Engineer: The target is the bacterial addiction module toxin RelE: MRFEFKPSFDRSVKALHGEEKEEIKKIAIQAIDILSQDRLMHKGIGLKRLKGSFWEIRKGLKARVLFKWEGDLVEFILAGDHNDVKRYIKAI

The starting nanobody, numbered sequentially along its chain, is: QLQLVESGGGLVQAGGSLRLSCTASGSIDNAGWFRQGPGKEREFVAYIFDDDGFTYYADSVKGRFTISRDNAKNTLYLQMNSLKSEDTAVYYCAAEDPDSGYRLVWGKGTRVTVSS

Analyst: Every structure and every effect on binding here is a computer prediction, not a measurement.

Engineer: Rate the nanobody's Y to V at position 47 as positive, negative, or null for affinity.

Analyst: Negative, most likely, with a large predicted loss. Binder Y47 rests against I29 on a target helix, and with valine the complex can't be modelled reliably. Valine may be too short to reach I29, though there are no new contacts to check that against. The starting design remains the parent sequence.

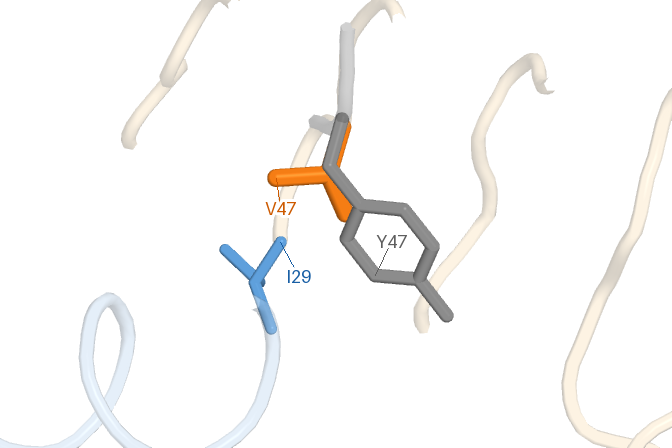
Y to V at binder position 47 beside target I29, with the old side chain gray, the new one orange and target residues blue. These views use one predicted model apiece and draw its polar contacts as dashes; only those that persist from model to model count as bonds in the text.

Engineer: True or false: Y to R at position 102 would cost the binder some of its binding to the target.

Analyst: False; it is predicted to gain a great deal. Tyrosine lies against target F5, and their backbones share a hydrogen bond. Arginine keeps that arrangement and also reaches target D10, forming a salt bridge. Pairing its positive tip with that carboxylate probably explains the gain. R102 enters the parent sequence.

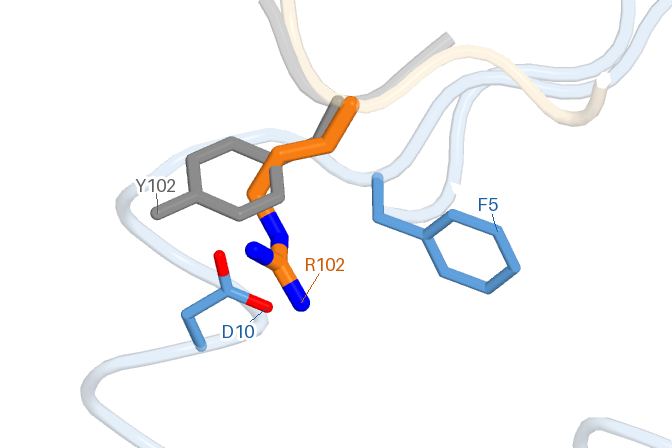
Y to R at binder position 102, with target F5 and D10.

Engineer: What's the verdict on E to V at position 96?

Analyst: Favourable: predicted binding improves, and V96 is carried forward. Either residue touches target F5, but a compact hydrophobic side chain plausibly suits that aromatic ring better than a longer, charged one.

The neighbours adjust too. Binder R102 now meets target P7 and adds a hydrogen bond to the backbone of F5. On the other hand, binder D29 comes near the like charge of target D10, and binder F44, F54 and Y56 lose some packing along the helix.

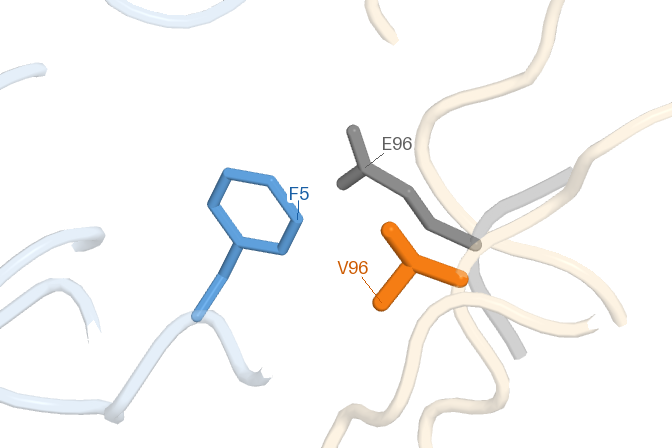
E to V at binder position 96, with target F5.

Engineer: How would you rate R to Y at position 102, now that V96 is present: positive, negative, or null?

Analyst: Strongly negative, by prediction. Tyrosine retains the backbone pairing and packing with target F5, but gives up the salt bridge to D10, the contact with P7 and the additional hydrogen bond to F5. Arginine's advantage therefore holds with either glutamate or valine at binder position 96, and R102 stays.

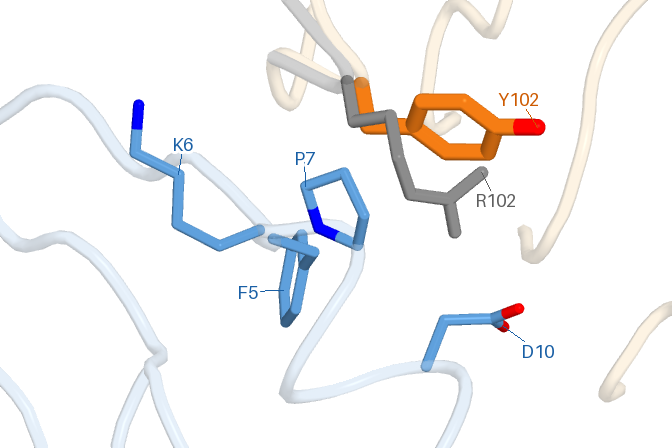
R to Y at binder position 102, with target F5, K6, P7 and D10.

Engineer: True or false: D to N at position 52 would cost some binding.

Analyst: True, and the predicted loss is large. Binder D52 forms a salt bridge with target K25, whereas asparagine offers that lysine a neutral hydrogen bond. Binder F54 also shifts its packing from target K25 to K26. Because aspartate and asparagine are so alike in size and shape, the negative charge looks like the important feature. The parent sequence keeps D52.

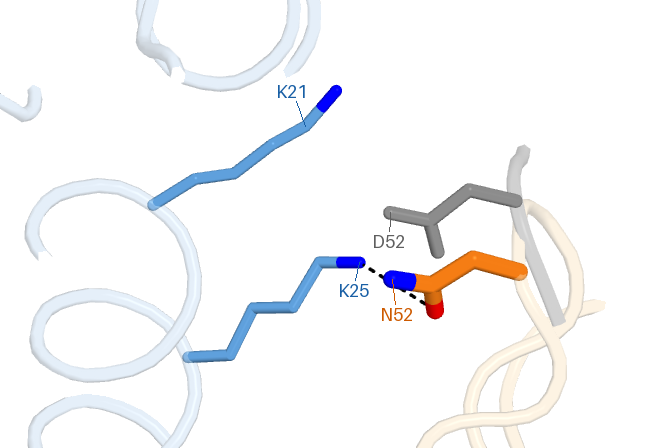
D to N at binder position 52, with target K21 and K25.

Engineer: What's the verdict on R to M at position 102?

Analyst: Unfavourable, with weaker predicted binding, so it isn't kept. Methionine preserves the backbone pairing and packing with target F5 but no longer engages P7 or D10. Binder F44 and F54 regain some packing on the helix, evidently too little to compensate. Methionine is long and flexible like arginine, which suggests those qualities aren't enough without the charged, hydrogen-bonding tip.

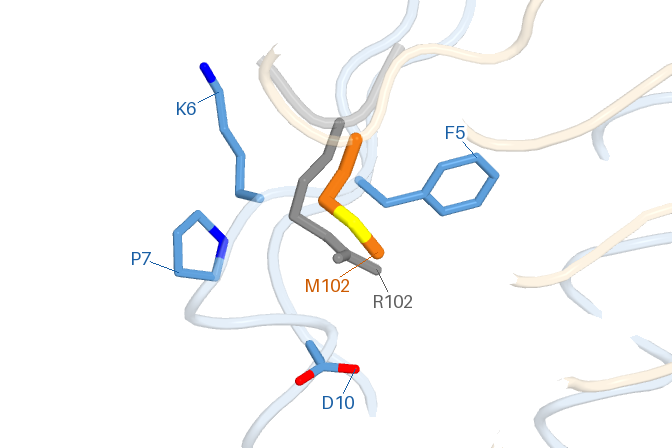
R to M at binder position 102, with target F5, K6, P7 and D10.

Engineer: Rate R to F at position 102 as positive, negative, or null.

Analyst: Negative, with a large drop expected. Like tyrosine, phenylalanine holds on to target F5 while losing P7 and D10. Each uncharged replacement forfeits the salt bridge, and the aromatic ones fare worse than methionine. A rigid ring may be harder to accommodate, but the contacts don't explain that difference. R102 remains.

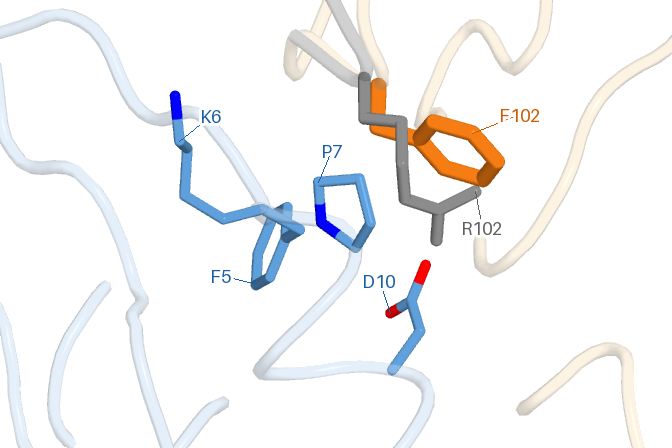
R to F at binder position 102, with target F5, K6, P7 and D10.

Engineer: This round combines G to N at position 101 with R to E at position 103. True or false: the pair would cost some binding.

Analyst: False; the design gains predicted binding, and both substitutions join the parent sequence. Binder G101 only grazes target E4, and asparagine is similarly peripheral, brushing E4 and K6. Binder R103 lies against target E4. Glutamate keeps that contact and adds packing and a salt bridge with target R2, although it brings a negative charge close to E4.

The attraction to R2 may outweigh that repulsion. Since the substitutions arrive together, though, neither can take the credit alone.

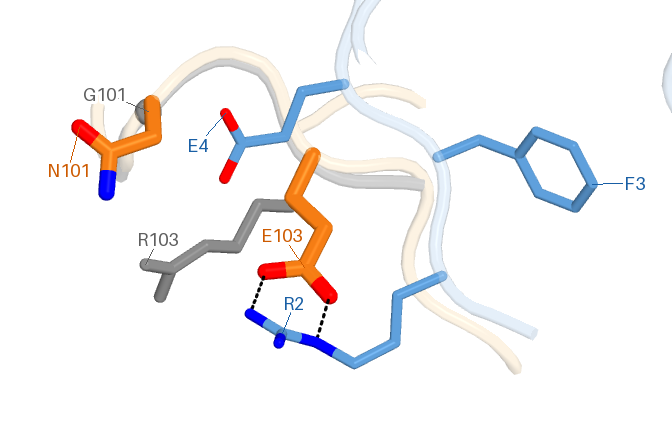
R to E at binder position 103 and G to N at position 101, with target R2, F3 and E4.

Engineer: What's the verdict on Y to M at position 47?

Analyst: Neutral. Predicted binding is about the same, and Y47 stays. Methionine sits against target I29 as tyrosine does, so the ring and hydroxyl seem dispensable. Taken with the poor result for valine, this suggests the position needs a side chain long enough to bring nonpolar surface to I29.

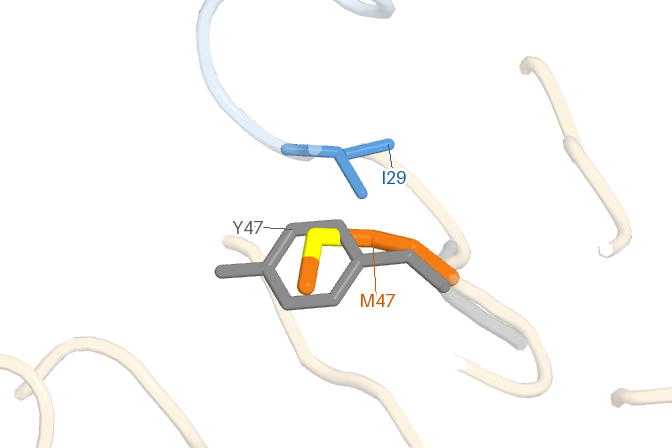
Y to M at binder position 47, with target I29.

Engineer: Rate F to W at position 49 together with N to K at position 101: positive, negative, or null?

Analyst: Null, most likely, as computed binding hardly moves. Binder F49 covers target K25 and I29, and the larger tryptophan extends to A28 as well. Lysine at 101 settles against target E4, which asparagine only skims, and binder Y56 gains packing with target Q30.

The added contact brings no clear benefit. Each substitution could be neutral, or their effects could cancel. Neither is carried forward.

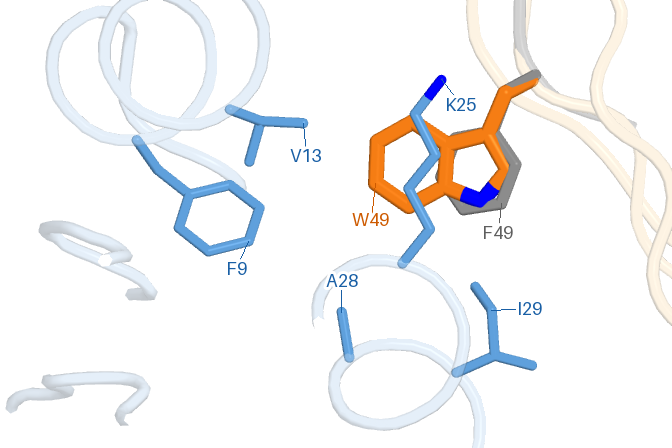
F to W at binder position 49, with target residues including K25, A28 and I29.

Engineer: True or false: F to Y at position 49 would weaken binding.

Analyst: False; binding is predicted to hold at about the same level. Tyrosine keeps the ring against target K25 and I29 and adds a hydrogen bond to the backbone of K25. That bond may only repay the cost of taking the hydroxyl out of water. F49 stays in the parent sequence.

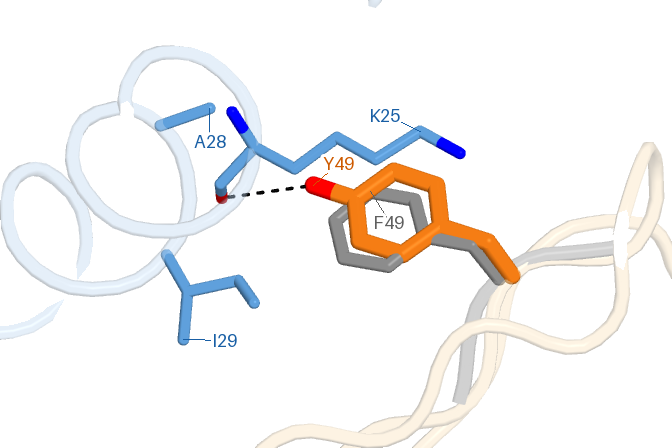
F to Y at binder position 49, with target K25, A28 and I29.

Engineer: What's the verdict on V to W at position 96?

Analyst: Unfavourable, with far weaker binding predicted. Valine fits against target F5, while the tryptophan variant yields no dependable model of the complex. The bulky indole probably overfills the space, although that is an inference from its size. V96 is retained.

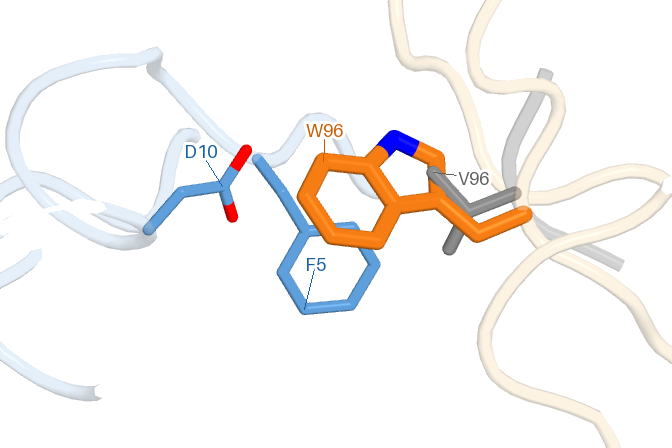
V to W at binder position 96, with target F5 and D10.

Engineer: And V to M at position 96: positive, negative, or null?

Analyst: Negative, by a wide predicted margin, so valine stays. Methionine still touches target F5, and binder F44 even gains packing with target D33, so the contacts don't account for the loss. Valine does better than glutamate, tryptophan and methionine, which suggests that a compact shape matters here and hydrophobicity alone is insufficient.

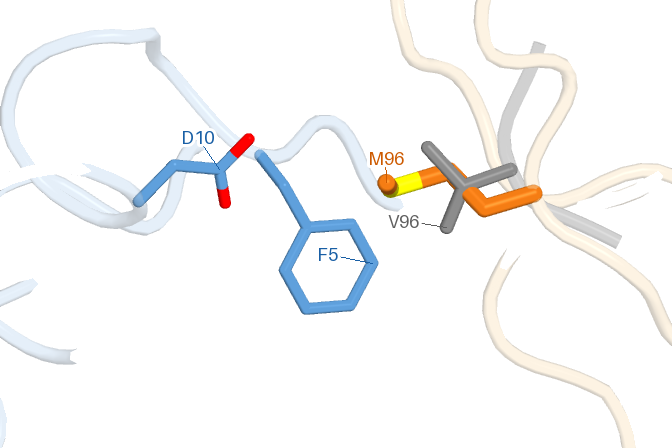
V to M at binder position 96, with target F5 and D10.

Engineer: True or false: D to Y at position 51 would cost the binder some affinity.

Analyst: True, predicted affinity falls. Binder D51 makes salt bridges with target K21 and K25. Tyrosine lies along those lysines, reaches K14 and hydrogen-bonds to K25, but it carries no charge. In this lysine-rich patch, broader packing seems a poor exchange for charge pairing. The parent sequence keeps D51.

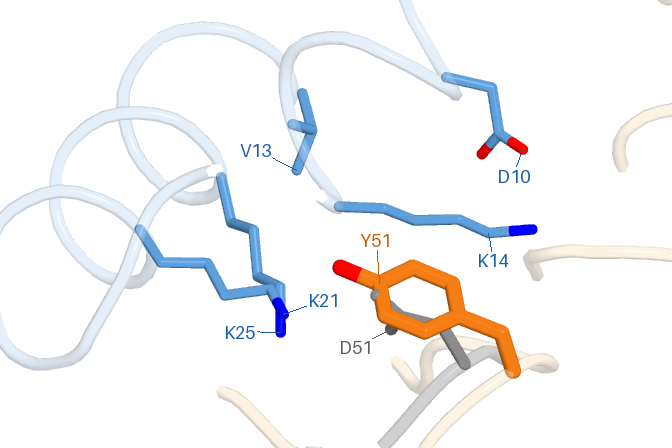
D to Y at binder position 51, with target residues including K14, K21 and K25.

Engineer: What's the verdict on D to W at position 52?

Analyst: Unfavourable: modelled binding is much weaker, and D52 stays. The salt bridge to target K25 disappears, and tryptophan finds no lasting partner on the target. Binder D51 also loses its bridge to K25, while binder F54 trades target E22 for K21. As with asparagine, the missing charge is a likely cause, and here the added bulk may also unsettle the loop.

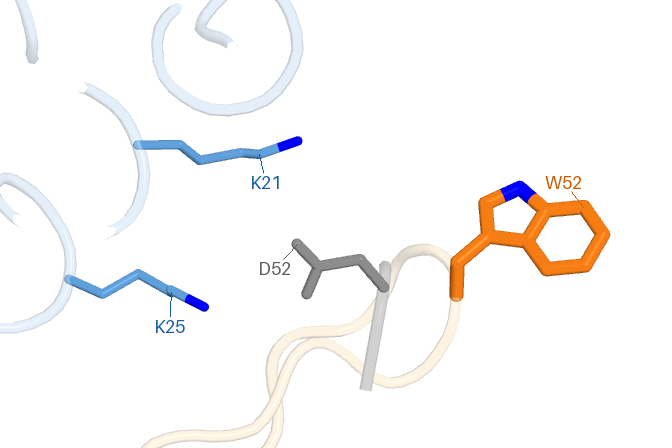
D to W at binder position 52, with target K21 and K25.

Engineer: Rate F to S at position 54 as positive, negative, or null for affinity.

Analyst: Null, most likely; the prediction is essentially unchanged. Phenylalanine spreads over target E22, K25 and K26, and serine replaces that packing with a hydrogen bond to K25. Binder Y56 meanwhile gains a hydrogen bond to target E22 and packing against K25. Those new interactions may make up for the missing ring. The parent sequence keeps F54.

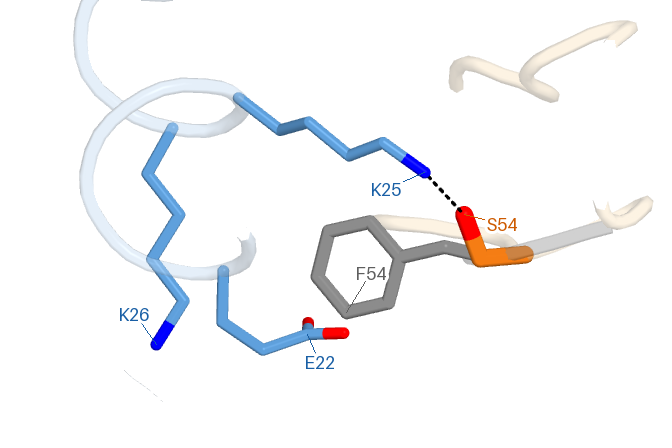
F to S at binder position 54, with target E22, K25 and K26.

Engineer: Which design comes out best overall?

Analyst: The one carrying E to V at position 96, G to N at 101, Y to R at 102 and R to E at 103. It is predicted to bind far better than the starting nanobody, and its interface is modelled with confidence.

Its sequence is: QLQLVESGGGLVQAGGSLRLSCTASGSIDNAGWFRQGPGKEREFVAYIFDDDGFTYYADSVKGRFTISRDNAKNTLYLQMNSLKSEDTAVYYCAAVDPDSNRELVWGKGTRVTVSS

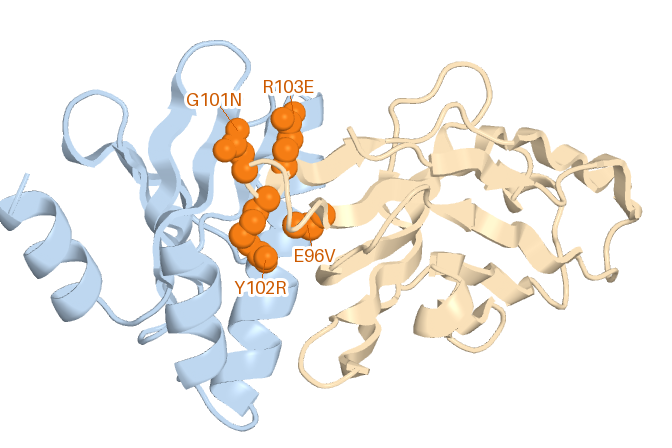
The whole final complex, with the target pale blue, the binder pale orange and the side chains that differ from the start as orange spheres.

Engineer: What does this target want from a binder?

Analyst: The predictions favour a binder that pairs its backbone with the target's N-terminal strand, R102 with target F5 and L104 with target F3, and matches the charges nearby. Arginine is preferred at binder position 102, where it reaches target D10, and compact valine at 96, beside target F5. Binder N101 and E103 are favoured as a pair, with E103 bridging to target R2.

Along the helix, the predictions favour aspartates at binder positions 51 and 52, facing the patch formed by target K21 and K25. Binder position 47 appears to need enough nonpolar reach to meet target I29, which tyrosine or methionine supplies. There is more latitude at 49, which accepts tyrosine, and at 54, which accepts serine. Binder F34, L104 and W106 also cover target I32, and binder F44 and Y56 lie against target I29, though no round tests those positions.

The substitutions to avoid, on these predictions, are those that remove the charge at binder position 51, 52 or 102, shorten 47 to valine, or put a long or bulky side chain at 96.